Shaping an antibody Fv against a BrnT family toxin

The starting design is an antibody Fv that sits against a BrnT family toxin from Cysteiniphilum, mainly through its heavy-chain loops. All structures and outcomes here are computed, not measured.

Target: MFEWDEKKNKQLKQERHISFEQIVTAIENGDLLAIDDNVNHPNQSILRVRIGDYVYSVATEQRNNNLRLITAYADRKQTKRFGGDTNA

Starting design: VH: EVKLVESGGGLVAPGGSLKLSCAASGFTFLLYDMSWVRQTPEKRLEWVAYIRSVGTKTYYPDTVKGRFTISRDNAKNTLYLQMSSLKSEDTAIYYCIRRLGGFTYWGQGTTLTVSS VL: DVLMTQTPLSLPVSLGDQASISCRSSQTLLDRNGNNYLEWYLQKPGQSPKLLIYRASNRASGVPDRFSGSGSGTDFTLKISRVEAEDLGVYYCFQDYQNTGTFGGGTKLEIK

Numbering runs sequentially along each chain, and binder residues are marked heavy or light. In CDR-H1, heavy Leu30 rests on target Met1 and Phe2, heavy Leu31 nestles among target Phe2, Leu32, Ile35, Leu47 and Leu67, and heavy Tyr32 meets target Ile35. In CDR-H2, heavy Arg52 hydrogen-bonds to the backbone of target Asn29, and heavy Val54 touches target Glu28. In CDR-H3, heavy Leu100 lies along target Leu32, Leu33, Ala34 and Ile35. Each design is built on and compared with the best so far, called the reference.

Problem 1. Describe the change in predicted affinity from heavy Leu30→Phe.

Solution. Predicted affinity rises, and this design becomes the reference. The ring keeps target Met1 and Phe2 and also reaches Leu67, probably covering this hydrophobic patch more fully. Nearby, heavy Thr28 gains a hydrogen bond to target Gln62.

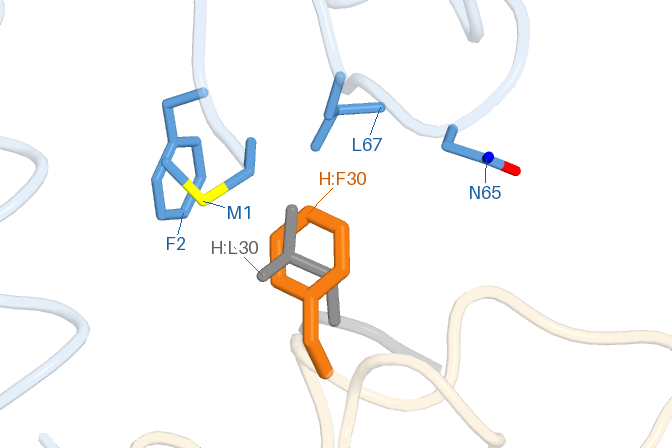
Heavy Leu30→Phe, with the old side chain gray, the new one orange, and target Met1, Phe2, Asn65 and Leu67 blue. These views use one predicted model apiece and draw its polar contacts as dashes; the description keeps to bonds found in a majority of the models.

Problem 2. Is heavy Tyr32→Lys better, worse or the same as the reference?

Solution. Far worse, by prediction. The tyrosine leans on target Ile35, whereas the lysine design cannot be placed reliably. A flexible, charged side chain is probably a poor partner for isoleucine.

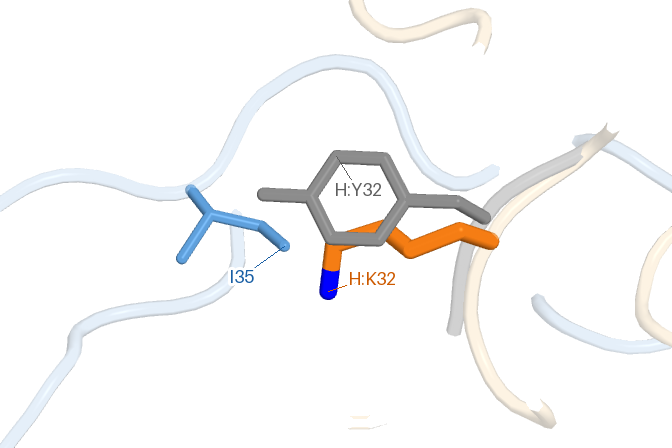
Heavy Tyr32→Lys, laid onto the earlier pose beside target Ile35.

Problem 3. The budget covers only designs that improve predicted binding. Does heavy Phe30→Gly qualify?

Solution. It does not; predicted binding drops sharply, and no dependable pose emerges. Glycine leaves nothing to cover target Met1, Phe2 and Leu67, and may also loosen the loop.

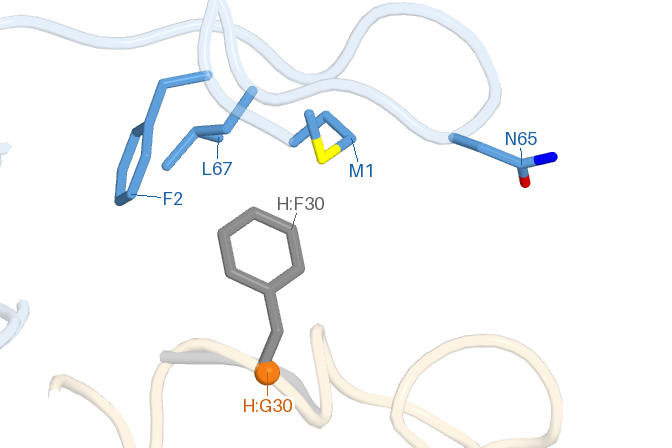
Heavy Phe30→Gly, laid onto the earlier pose near target Met1, Phe2 and Leu67.

Problem 4. Does heavy Leu100→Val affect binding?

Solution. It seems to: modelled binding weakens. Valine keeps target Leu32, Ala34 and Ile35 but loses Leu33, apparently for lack of reach. A new hydrogen bond from light Tyr54 to target Arg81 does not make up the difference.

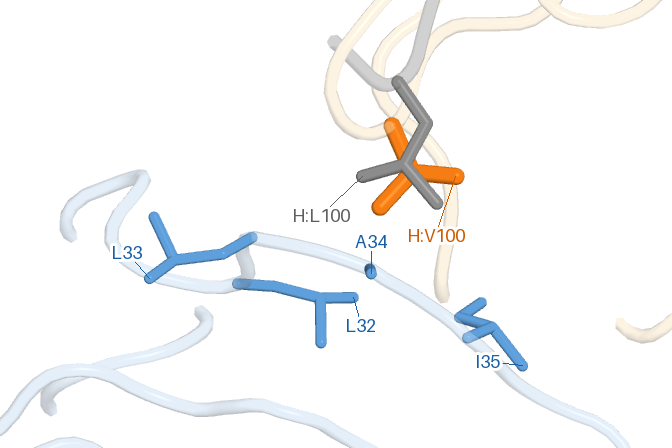
Heavy Leu100→Val beside target Leu32, Leu33, Ala34 and Ile35.

Problem 5. Classify heavy Leu100→Phe as affinity-enhancing, affinity-reducing or neutral.

Solution. Affinity-reducing, as computed. The ring keeps target Leu32, Leu33 and Ala34 but loses Ile35. The pose shifts, and heavy Leu31 parts from target Leu47. Alongside the valine result, this suggests that shape matters here as well as hydrophobicity.

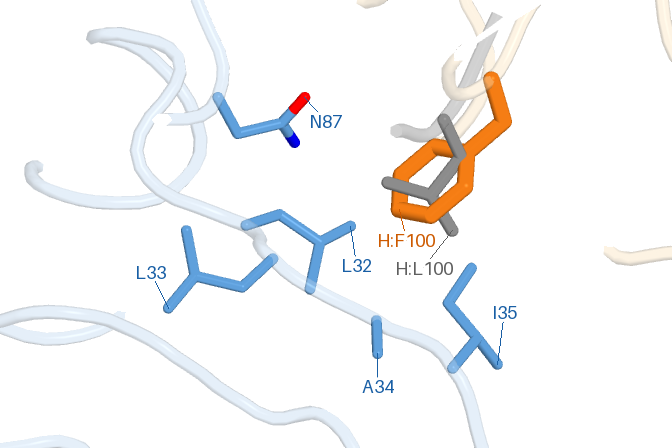
Heavy Leu100→Phe with target Leu32 through Ile35 and Asn87.

Problem 6. How does predicted affinity respond to light Asn35→Thr + light Arg55→Leu?

Solution. Predicted affinity falls. In the reference, light Asn35 in CDR-L1 hydrogen-bonds to the backbone of target Phe82; threonine only grazes target Arg50 and Phe82. In CDR-L2, leucine contacts target Phe82 as arginine does, and light Tyr54 gains a hydrogen bond to target Arg81. The lost backbone bond may be the cost, but neither replacement is tested alone.

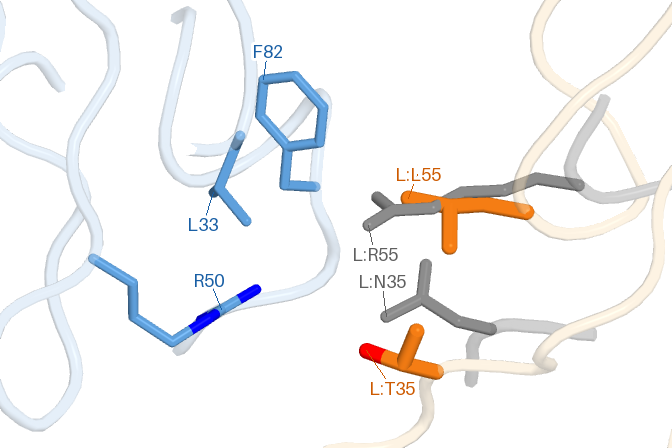
Light Asn35→Thr + light Arg55→Leu near target Leu33, Arg50 and Phe82.

Problem 7. Is heavy Arg52→Val better, worse or the same?

Solution. About the same in predicted binding, so the reference keeps arginine. That arginine now rests against target Asn29 and Gly30, while valine merely brushes target Glu28. The arginine contacts apparently add little in this pose.

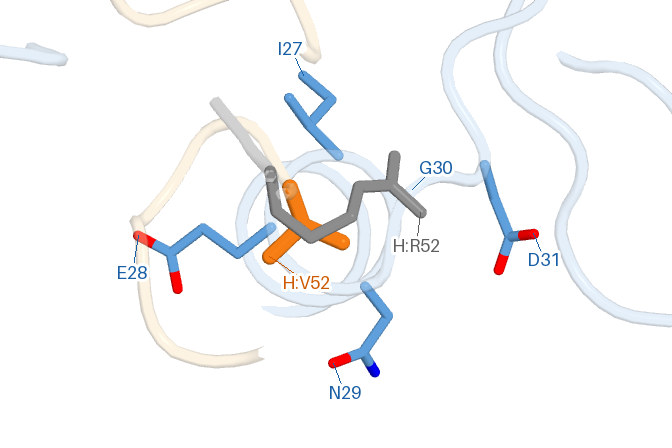
Heavy Arg52→Val beside target Ile27 through Asp31.

Problem 8. If only gains in predicted binding count, does heavy Ser53→Asn + light Asp96→Asn qualify?

Solution. It qualifies; predicted binding goes up, and both replacements enter the reference. Serine scarcely reaches target Ile27, but the longer asparagine hydrogen-bonds to its backbone. The pose shifts, bringing heavy Leu31 against target Ile27 and letting heavy Arg52 hydrogen-bond to the backbone of target Glu28. Light position 96, in CDR-L3, has no consistent target contact before or after, though an indirect contribution remains possible.

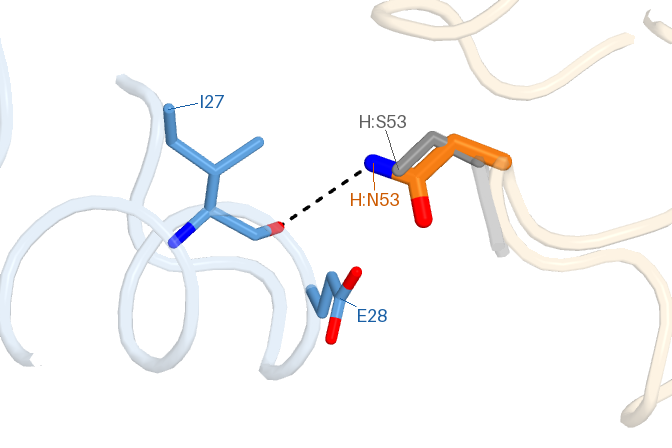
Heavy Ser53→Asn beside target Ile27 and Glu28.

Problem 9. Does heavy Thr28→Ile + heavy Phe30→Asn affect binding?

Solution. It seems to: predicted binding weakens greatly, and the pose becomes uncertain. Isoleucine cannot reproduce threonine's hydrogen bond to target Gln62, and polar asparagine seems ill suited to target Met1, Phe2 and Leu67. Either or both could be responsible.

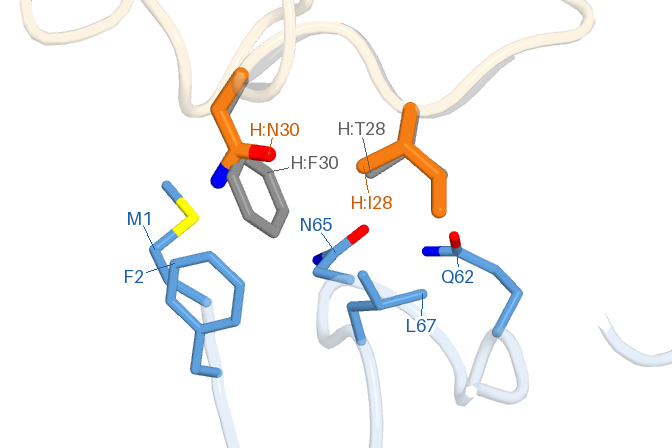
Heavy Thr28→Ile + heavy Phe30→Asn, laid onto the earlier pose near target Met1, Phe2, Gln62 and Leu67.

Problem 10. Classify the effect of heavy Phe30→Trp + heavy Arg52→Asn on predicted affinity.

Solution. Strongly affinity-reducing in the prediction, with no trustworthy pose. Tryptophan may be too bulky for phenylalanine's place on target Met1, Phe2 and Leu67, and asparagine may fall short of the target Glu28 backbone that arginine reaches. Their effects cannot be separated.

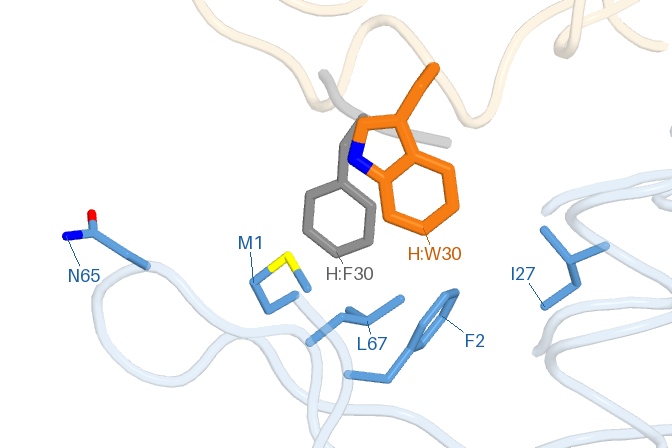
Heavy Phe30→Trp with target Met1, Phe2, Ile27 and Leu67.

Problem 11. Describe the change in predicted affinity from heavy Thr28→His + heavy Asn53→Tyr.

Solution. Predicted affinity falls. Histidine touches target Gln62 and Leu67 but lacks threonine's hydrogen bond. Tyrosine keeps the backbone bond to target Ile27, adds others to Gly30, Asp31 and Leu32, and presses against that stretch. However, the pose shifts: heavy Leu31 loses target Phe2, Ile27 and Leu47, and light Arg55 approaches the likewise positive target Arg81. These costs seem to outweigh the local gains.

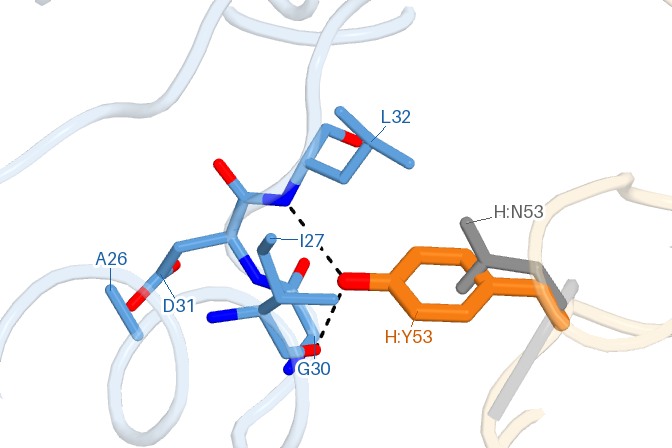
Heavy Asn53→Tyr near target Ile27, Gly30, Asp31 and Leu32, with the old binder laid onto the new pose.

Problem 12. Is heavy Asn53→Thr + heavy Val54→Gln better, worse or the same?

Solution. Worse, as modelled. Threonine only skims target Ile27 and Glu28, giving up asparagine's backbone bond, while glutamine keeps valine's contact with Glu28. Heavy Arg52 moves its backbone bond from target Glu28 to Asn29. The missing bond to target Ile27 is a plausible cause, though not an isolated one.

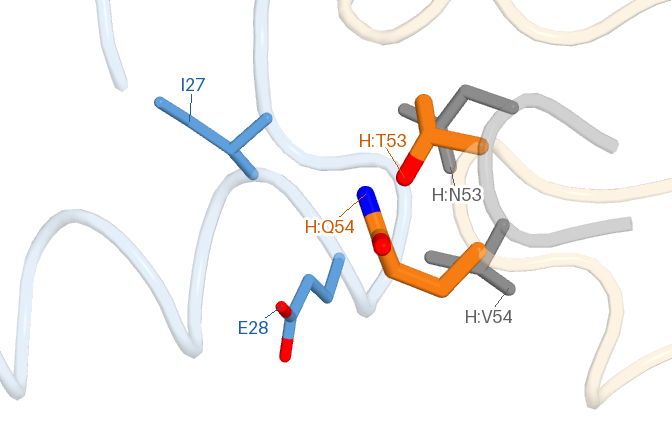
Heavy Asn53→Thr + heavy Val54→Gln beside target Ile27 and Glu28.

Problem 13. With funds only for predicted improvements, does heavy Phe30→Val + heavy Tyr32→Phe qualify?

Solution. It does not; predicted binding falls steeply, leaving no reliable pose. Valine offers less surface to target Met1, Phe2 and Leu67, and the ring beside target Ile35 loses its hydroxyl. Which matters more is unresolved.

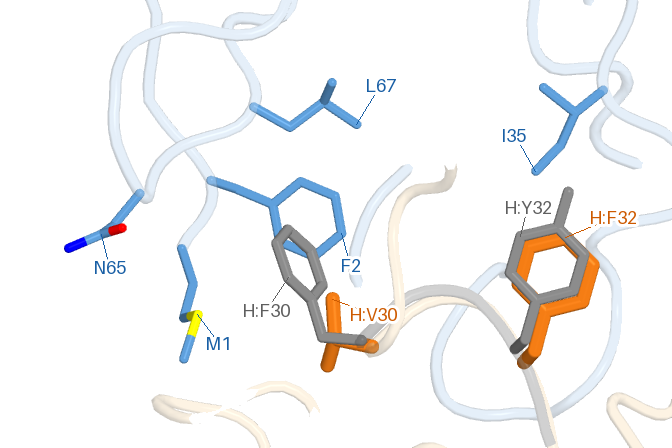
Heavy Phe30→Val + heavy Tyr32→Phe, laid onto the earlier pose near target Met1, Phe2, Ile35 and Leu67.

Problem 14. Does heavy Val54→Met + light Asn35→Lys affect binding?

Solution. It seems to: computed binding improves, and both replacements join the reference. The longer methionine keeps target Glu28 and adds Phe2. Light position 35 touches target Asp85 before and after, but lysine brings a complementary charge. As the pose shifts, light Tyr37 gains target Asn87 and heavy Leu31 leaves target Ile27. Either replacement may account for the gain.

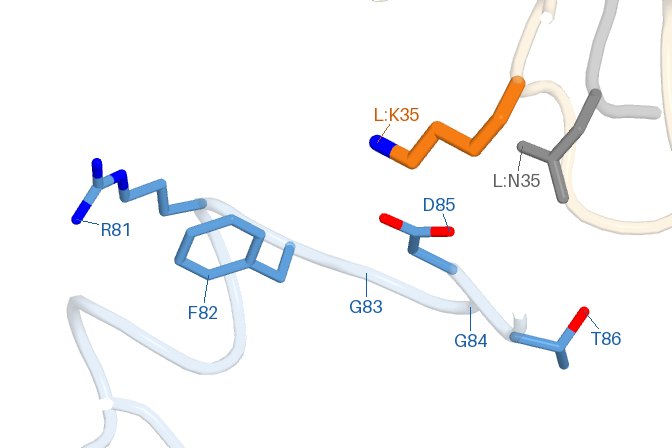
Light Asn35→Lys beside target Arg81 through Thr86.

Problem 15. Classify the effect of heavy Tyr32→Leu + heavy Leu100→Ile on predicted affinity.

Solution. Strongly affinity-reducing, by computation. Where tyrosine rests on target Ile35, leucine makes only glancing contact with target Leu32 and Ile35. Heavy Leu31 trades target Ile35 for Ile27, and light Tyr37 loses target Asn87. Heavy Ile100 keeps all of leucine's partners, so poorer coverage of target Ile35 is a likely explanation, although both replacements may contribute.

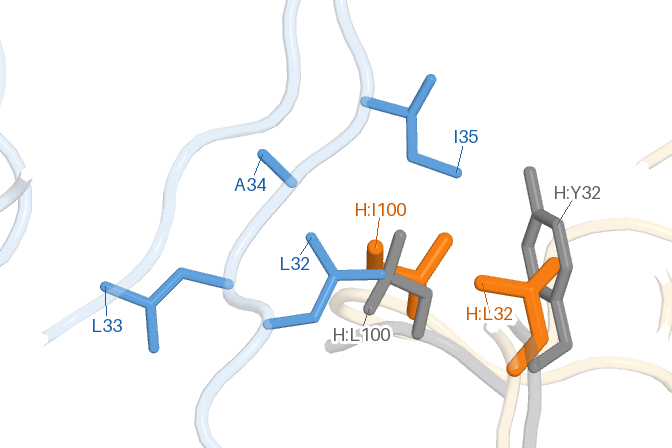
Heavy Tyr32→Leu + heavy Leu100→Ile beside target Leu32 through Ile35.

Problem 16. How does predicted affinity respond to heavy Gly101→Leu?

Solution. Predicted affinity falls a long way. This CDR-H3 glycine has no lasting target contact, leucine only brushes target Leu33 and Asn87, and light Tyr37 loses target Asn87. The contacts hardly explain so large a drop; the loop may need glycine's small size or backbone freedom.

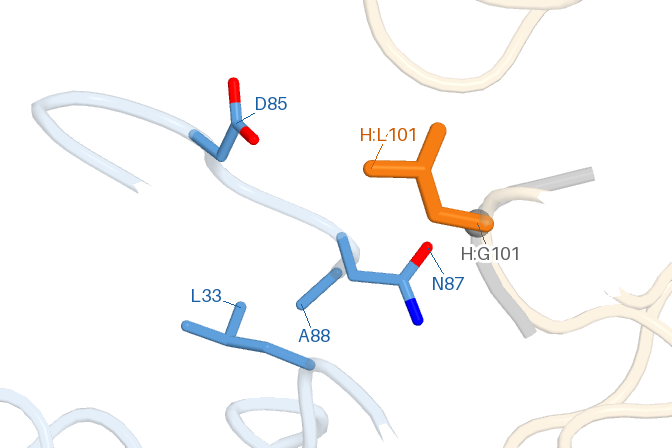
Heavy Gly101→Leu near target Leu33, Asp85, Asn87 and Ala88.

The best overall is design 14, carrying heavy Leu30→Phe + heavy Ser53→Asn + heavy Val54→Met + light Asn35→Lys + light Asp96→Asn. It is predicted to bind far better than the start, with moderate confidence in its interface.

Final design: VH: EVKLVESGGGLVAPGGSLKLSCAASGFTFFLYDMSWVRQTPEKRLEWVAYIRNMGTKTYYPDTVKGRFTISRDNAKNTLYLQMSSLKSEDTAIYYCIRRLGGFTYWGQGTTLTVSS VL: DVLMTQTPLSLPVSLGDQASISCRSSQTLLDRNGKNYLEWYLQKPGQSPKLLIYRASNRASGVPDRFSGSGSGTDFTLKISRVEAEDLGVYYCFQNYQNTGTFGGGTKLEIK

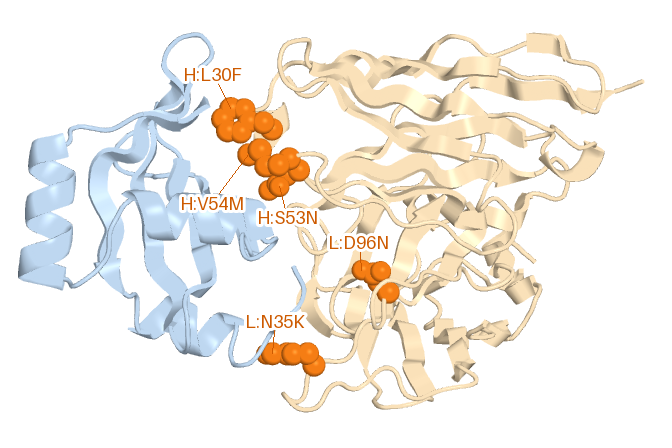
The final complex, with the target pale blue, the binder pale orange, and side chains that differ from the start as orange spheres.

Against this target, the predictions favor a closely fitted hydrophobic core: heavy Phe30 on target Met1 and Phe2, heavy Leu31 among target Phe2, Leu32, Ile35, Leu47 and Leu67, heavy Tyr32 on target Ile35, and heavy Leu100 along target Leu32 through Ile35. Around it, they favor compact hydrogen-bonding side chains, heavy Thr28 for target Gln62 and heavy Asn53 for the target Ile27 backbone, with flexible heavy Met54 reaching target Phe2 and Glu28. At the target's tail, positive charge seems welcome: light Lys35 meets target Asp85 and light Arg55 forms a salt bridge with it, while light Asn33 and Tyr37 touch target Gly84 and Asn87. These outer preferences are less certain, resting on paired replacements or contacts alone.

The predictions argue against removing the rings at heavy 30 and 32, shrinking or enlarging heavy Leu100, adding bulk at heavy Gly101, and gaining hydrogen bonds at the edge at the price of heavy Leu31's place in the core.